Recognition of a sigma-70 region 2 protein by a nanobody

A tryptophan stands out from a helix at the site studied here, with valine and methionine close by and charged side chains around them. The target is the RNA polymerase sigma-70 region 2 domain-containing protein of Sorangium cellulosum, possibly a single domain of it, and the binder is a nanobody. All structures and all changes in binding are computed predictions, unconfirmed by measurement.

Target sequence: MQTRRRKTAAVPERSTPKHPAIRIPVERILAERRWIAARVASGGVPRRDREDVVQAVIVAAWMAVEADRYRPDPSIAPRRALLGWLFGIVWRKVGHHVNRAWVRREIPMADPWSARPS

Starting nanobody: QVQLVETGGGLVQPGGSLRLSCAASGFKFSSAYMGWARQVPGKGLEWVSYIDNGGDTEYQDSVKGRFTISRDNAKSTVYLQMNSLKPEDTAVYYCATFVYDSSSGTASQSWGQGTQVTVSS

Structure prediction before any mutation:
Amino acid sequence: MQTRRRKTAAVPERSTPKHPAIRIPVERILAERRWIAARVASGGVPRRDREDVVQAVIVAAWMAVEADRYRPDPSIAPRRALLGWLFGIVWRKVGHHVNRAWVRREIPMADPWSARPS
Amino acid sequence: QVQLVETGGGLVQPGGSLRLSCAASGFKFSSAYMGWARQVPGKGLEWVSYIDNGGDTEYQDSVKGRFTISRDNAKSTVYLQMNSLKPEDTAVYYCATFVYDSSSGTASQSWGQGTQVTVSS
């Protein structure tokens, strides 16, 4: 899809107005709990840790809404906009969790030292 | 019963520093998200920063680079180090924890009583 026909924002500082922040109730985020859990599982989080990561996503999203960081494009259907935004949060929390667990050796992903020269 | 007690507020000159503390009890602190919000006079409540159970942090844009949130799980305490304070940072600062109970499917918030921070010449 060609969508980059107008100038990029790489050089000028971002001066375009953001979409208005909206406050959604936490229940709206909770309604997507199963979707969130499926994304957490697909991201490679071990079963025993999934509930904690799902909680982290829900609370992160909730706090971001309270901080006026939820600014959906009003031309996009509300649920689609919410899920796209939630996916960014899921991706960040899953990536951090997997990396932290691997570093602490709670969930060995791969031994990074197996190819080290002696 | 959840209790959150903030300390460390006060009067400080612009450019100065303060460190806020929030002593927590009545829940499993090491698994909790902790945060700071503030209420500027004549304005609504706004979040400032939060820290997740793994130590990841988020900051409101206006405080990035000046404020640092941290936690000490052994002391059940969260901190907000505030540097390069400005008059617009004047507010009542509240410690908060946000809980999602998966068994009931409900979410709740617990807040402290607040501590006043005043930045004035």

Numbering runs sequentially along each chain and follows no antibody scheme. Each round makes replacements in the incumbent, the best nanobody so far, and is judged against it.

Round 1. With Y33T in CDR1, predicted affinity increases. The tyrosine lies across target A56, V59, A60 and M63 and hydrogen-bonds to K93 and the A56 backbone, whereas threonine touches only V59. Elsewhere, binder D56 gains a salt bridge to target R100 and binder F98 reaches target V59, so the smaller residue may let its neighbours settle closer. Y33T is carried forward.

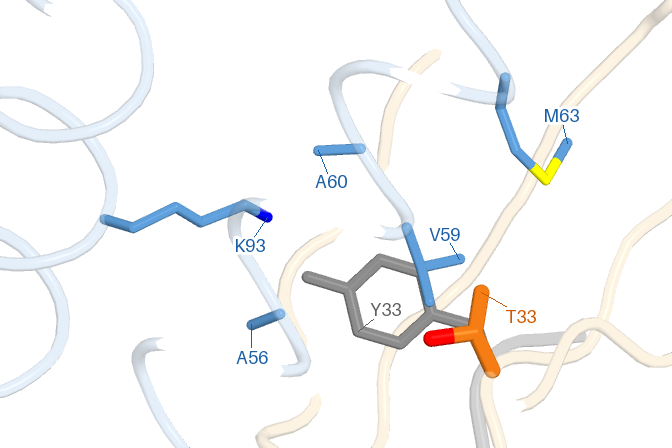
Y33T beside target A56, V59, A60, M63 and K93, with the old side chain gray, the new one orange and the target's residues blue. Dashes in these pictures mark polar contacts in a single prediction; only those that persist from model to model count as bonds in the text.

Round 2. D56Q in CDR2 is predicted to be tolerated, with no clear gain. Aspartate forms salt bridges with target K93 and R100 and a hydrogen bond with H96. Glutamine hydrogen-bonds to K93 and still rests against H96, which suggests that a negative charge is dispensable here. The incumbent stays.

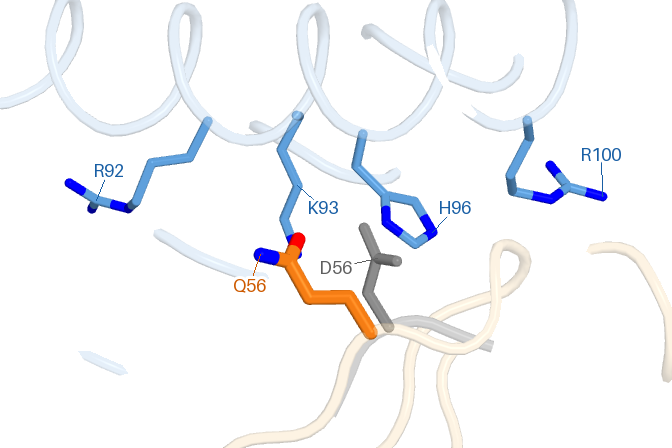
D56Q with target R92, K93, H96 and R100.

Round 3. S102T in CDR3 leaves computed binding about level. Both residues touch target E51 and hydrogen-bond to it. The shared hydroxyl appears to do the work and the extra methyl adds no evident benefit, so serine remains.

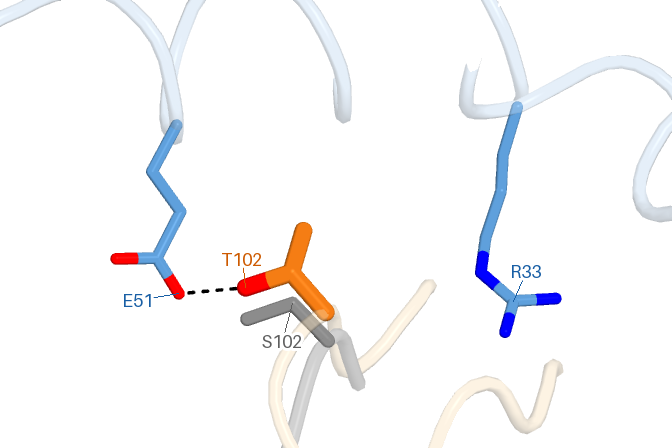
S102T near target R33 and E51.

Round 4. After T33S in CDR1, predicted binding is weaker. Threonine meets target V59, but the serine variant cannot be placed reliably. Taken with the tyrosine result, this suggests a position that suits a small side chain with some nonpolar surface, such as threonine's methyl group. T33 is kept.

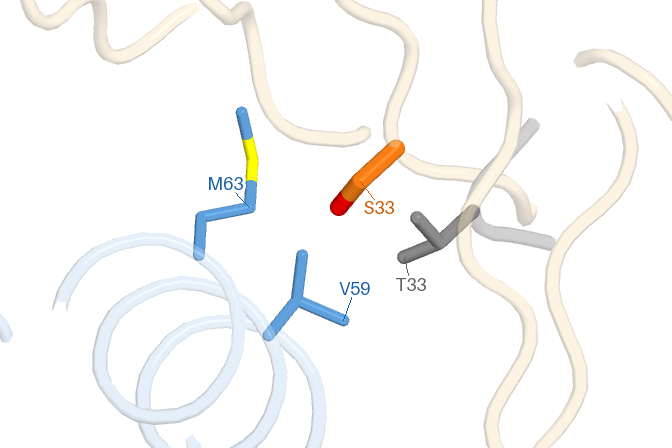
T33S alongside target V59 and M63.

Round 5. E58Q in CDR2 and A107F in CDR3 make the nanobody less likely to bind, by the model. In the incumbent, E58 pairs with target R92 and A107 sits against target V26 and W62. The variant's position is uncertain, and either the lost charge or crowding by the new ring could be responsible. Neither replacement is retained.

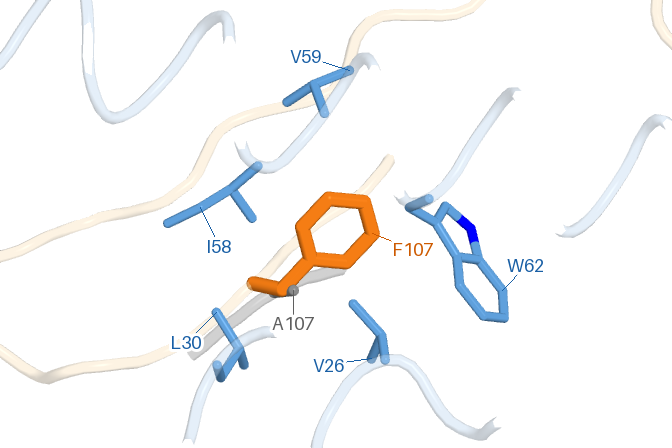
A107F among target V26, L30, I58, V59 and W62.

Round 6. D56Q in CDR2 joins G105N and Q109R in CDR3, and computed binding goes up. Q56 again trades salt bridges for a hydrogen bond to target K93. Where glycine only grazes target L30, N105 hydrogen-bonds to its backbone and leans on target R33. R109 keeps the contact with target W62 and adds a salt bridge to E66 on the same helix. Binder N53 also gains a hydrogen bond to the backbone of target D52, while binder Y100 loses one to target R33. Since D56Q alone is neutral, the CDR3 contacts are a plausible source of the gain, though neither is isolated. All three replacements enter the incumbent.

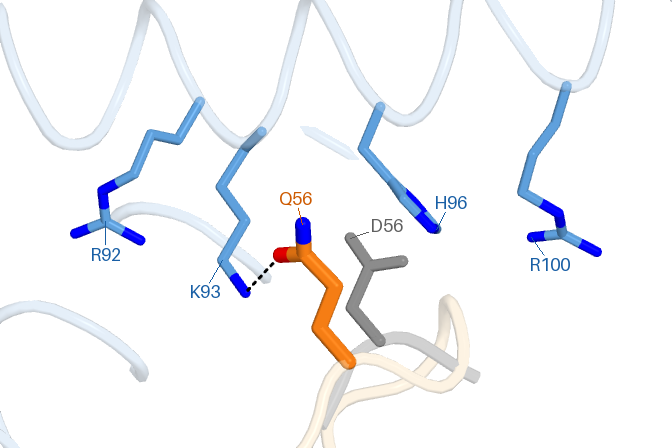
D56Q shown with target R92, K93, H96 and R100.

Round 7. Predicted affinity decreases with D52Y in the binder's CDR2. The aspartate's salt bridge to target K93 becomes a hydrogen bond, and the ring meets target A56 and V59. The nanobody shifts, its E58 pairing with K93 and its N53 losing the bond to the target backbone. The added packing apparently fails to repay this rearrangement, and aspartate stays.

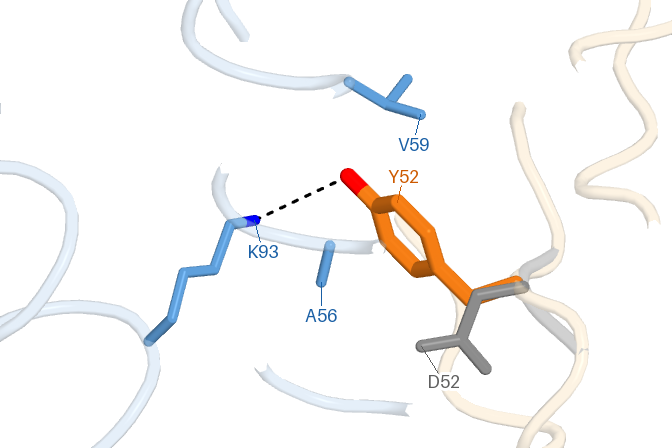
D52Y with target A56, V59 and K93, the old binder laid onto the new pose.

Round 8. Y50H in CDR2 leaves predicted affinity essentially unchanged. Either ring rests on target M63, although binder N53 loses its hydrogen bond in the variant. A smaller aromatic ring seems sufficient to cover the methionine. The incumbent keeps tyrosine.

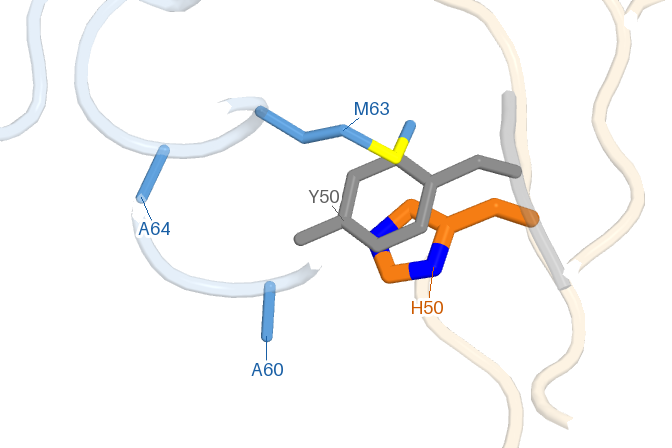
Y50H facing target A60, M63 and A64.

Round 9. The CDR2 pair N53D and E58G is predicted to be damaging. D53 exchanges a bond to the target backbone for a salt bridge with target K93, while G58 gives up the salt bridge to target R69. Binder T33 gains contact with target M63, and binder Y50 a hydrogen bond to R69, but binder S31, G54 and Q56 lose their hydrogen bonds to target Q55, R100 and K93, respectively. The polar losses probably outweigh the gains, and the pair is dropped.

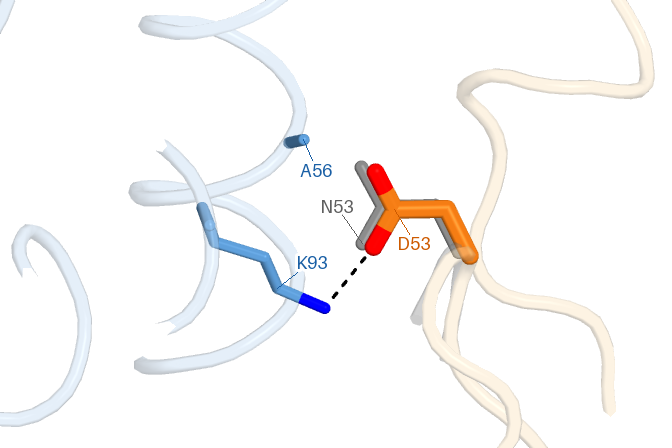
N53D with target A56 and K93, the old binder superposed on the new pose.

Round 10. With Y50M and G54T in CDR2 and Y100F in CDR3, computed binding goes down sharply. In the incumbent, Y50 covers target M63, the G54 backbone hydrogen-bonds to target R100, and Y100 lies against target L30, Q55 and I58. No dependable complex emerges for the variant. Threonine might strain a turn that suits glycine, but the ring lost at 50 and the hydroxyl lost at 100 are also candidates. The incumbent stands.

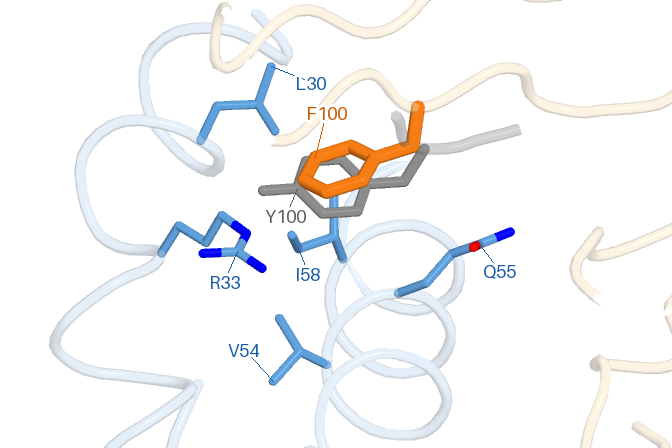
Y100F amid target L30, R33, V54, Q55 and I58.

Round 11. With F98S and V99R in CDR3, predicted binding is much stronger. Phenylalanine contacts target V59, W62 and M63, and serine retains only W62. V99 skims target Q55, and R99 only brushes Q55, V59 and W62. Binder A107 also loses contact with target L30. These contacts do not explain the gain. Relief of crowding at 98 is conceivable, but neither replacement can be credited alone. Both are carried forward.

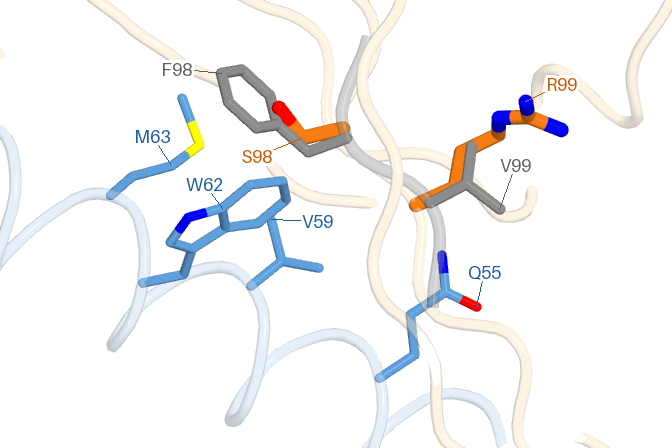
F98S and V99R beside target Q55, V59, W62 and M63.

Round 12. G54A in CDR2 with N105D in CDR3 is predicted to be severely damaging. Both original residues make hydrogen bonds involving backbone, G54 through its own to target R100 and N105 to that of target L30. The variant's arrangement is unresolved. Aspartate cannot donate a hydrogen bond as asparagine can, and alanine restricts the loop more than glycine, so either could contribute. Both are discarded.

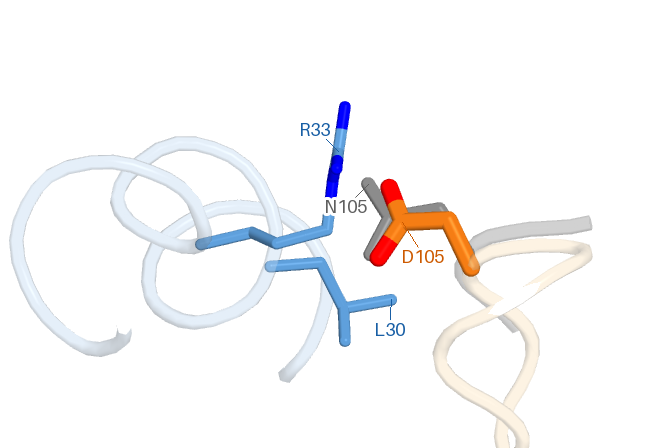
N105D near target L30 and R33, the variant laid onto the earlier design's pose.

Round 13. Q56N in CDR2 comes with S98L in CDR3, and predicted affinity decreases greatly. The shorter amide at 56 loses the hydrogen bond to target K93 and scarcely reaches H96. Leucine restores contact with target V59 and M63. Binder Y50 gains contact with target A60, and binder Y100 a hydrogen bond to target R33, but binder N53 loses its hydrogen bond and binder E58 its salt bridges to target R69 and R92. A loosened CDR2 may be the cause, whichever replacement brings it about. The incumbent is unchanged.

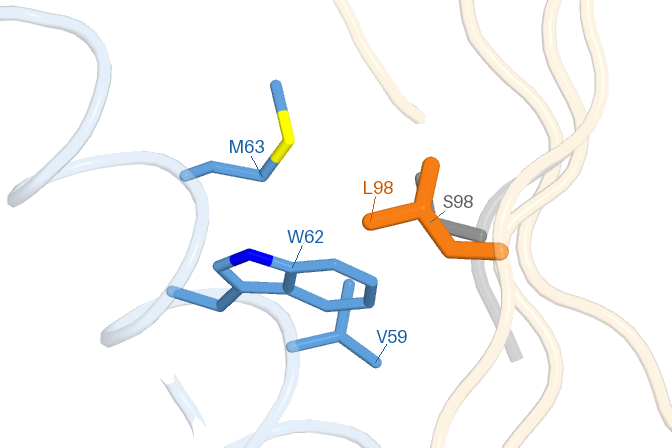
S98L against target V59, W62 and M63.

Round 14. Carrying Q56S in CDR2 with Y100L and N105D in CDR3, the nanobody is far less likely to bind, by the model. The original residues engage target K93 and H96 from position 56, target L30, Q55 and I58 from 100, and target L30 and R33 from 105. The new contacts cannot be read with confidence. Shorter reach, a missing ring and a lost hydrogen-bond donor are all possible causes, and none of the replacements is kept.

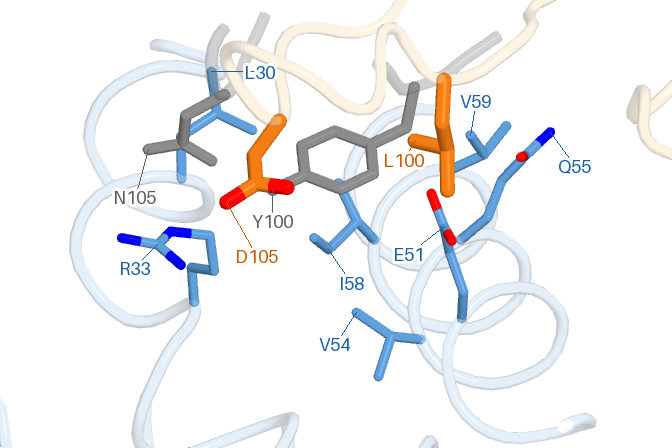
Y100L and N105D with target L30, R33, E51, V54, Q55, I58 and V59, the variant overlaid on the earlier design's pose.

Round 15. Predicted binding is much weaker with Q56N and E58F in CDR2. N56 makes no lasting contact where glutamine holds target K93 and H96. F58 lies against target R92 but cannot reproduce glutamate's salt bridges to that residue and target R69. The nanobody adopts a different pose, suggesting that these polar contacts help to orient it. Q56 and E58 remain.

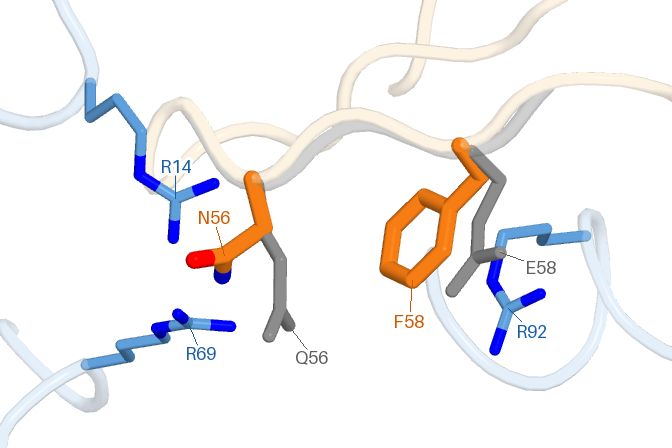
Q56N and E58F with target R14, R69 and R92, the old binder laid onto the new pose.

Round 16. Q56N in CDR2, together with S102G and R109D in CDR3, sends computed binding steeply down. The variant has no trustworthy placement. By inference, it shortens the reach to target K93, removes the hydroxyl that bonds to target E51, and sets a negative charge near target E66 where arginine forms a salt bridge. Their shares cannot be separated, and the incumbent holds.

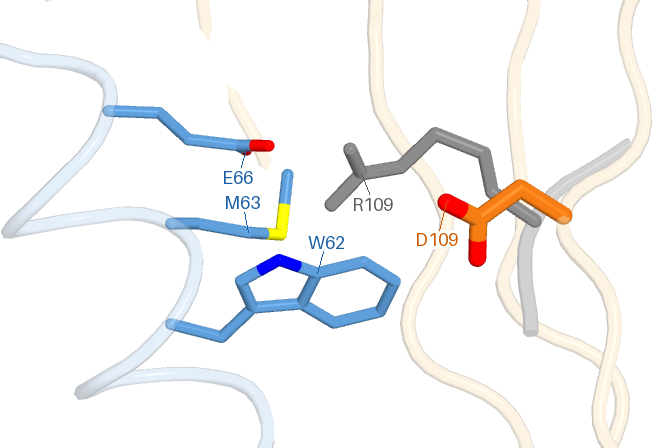
R109D by target W62, M63 and E66, the variant superposed on the earlier design's pose.

Round 17. For S31N in CDR1, G55M in CDR2 and S98N in CDR3, predicted affinity decreases. Position 31 keeps its backbone hydrogen bond to target Q55. Like glycine, M55 only skirts target H96, and it also brushes R100. N98 touches target M63 as well as W62. Binder A107 gains contact with target V26, while binder N53 loses its hydrogen bond. These small changes identify no clear cause, and the set is not adopted.

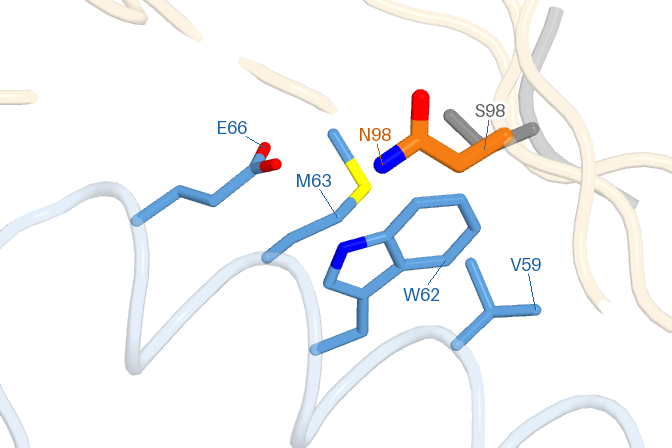
S98N with target V59, W62, M63 and E66.

Round 18. Y50D in CDR2 is predicted to be highly damaging. Tyrosine shields target M63, and the aspartate variant yields no convincing complex. Because histidine is tolerated, the likely trouble is the exchange of a ring for a short, charged group that is costly to bury against methionine. Y50 stays.

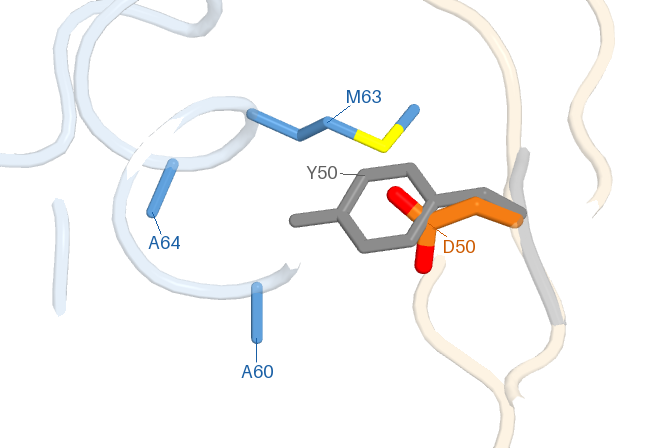
Y50D facing target A60, M63 and A64, the variant laid onto the earlier design's pose.

The best design overall is the incumbent from round 11, which carries Y33T, D56Q, F98S, V99R, G105N and Q109R. Its predicted binding is much stronger than that of the starting nanobody, and its interface is modelled with confidence.

Final nanobody: QVQLVETGGGLVQPGGSLRLSCAASGFKFSSATMGWARQVPGKGLEWVSYIDNGGQTEYQDSVKGRFTISRDNAKSTVYLQMNSLKPEDTAVYYCATSRYDSSSNTASRSWGQGTQVTVSS

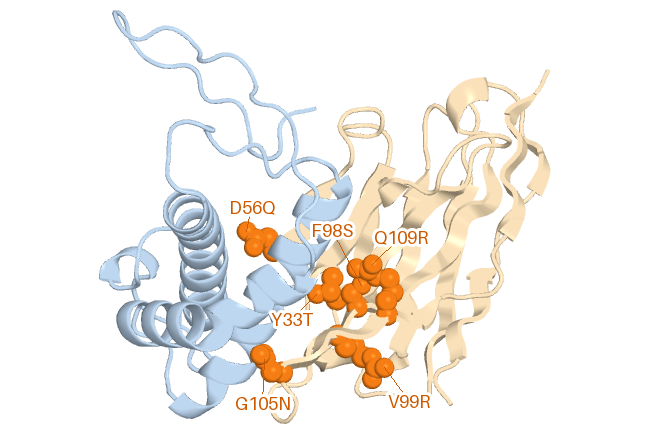
The whole final complex, with the target pale blue, the binder pale orange and the side chains that differ from the start as orange spheres.

Over the target's nonpolar patch of V59, W62 and M63, the predictions favor a mixture of small side chains and rings. On the binder, this means threonine at 33, tyrosine or histidine at 50, and serine at 98 together with arginine at 99. Binder A107 and the framework residue W47, which is never varied, complete the cover, while binder Y100 lies against target L30, Q55 and I58.

Around that patch, the predictions favor polar groups matched in charge and reach. In CDR2, binder D52 pairs with target K93, binder E58 with target R69 and R92, and glutamine or aspartate at 56 with target K93 and H96. In CDR3, a hydroxyl at 102 meets target E51, asparagine at 105 the backbone of target L30, and arginine at 109 target E66.

Single replacements argue against tyrosine or serine at binder position 33, aspartate at 50 and tyrosine at 52. Other cautions rest on combined replacements and are less certain. Predicted binding is weaker in the designs that give up G54, E58 or Y100, enlarge S98 or A107, place asparagine or serine at 56, or put aspartate at 105 or 109.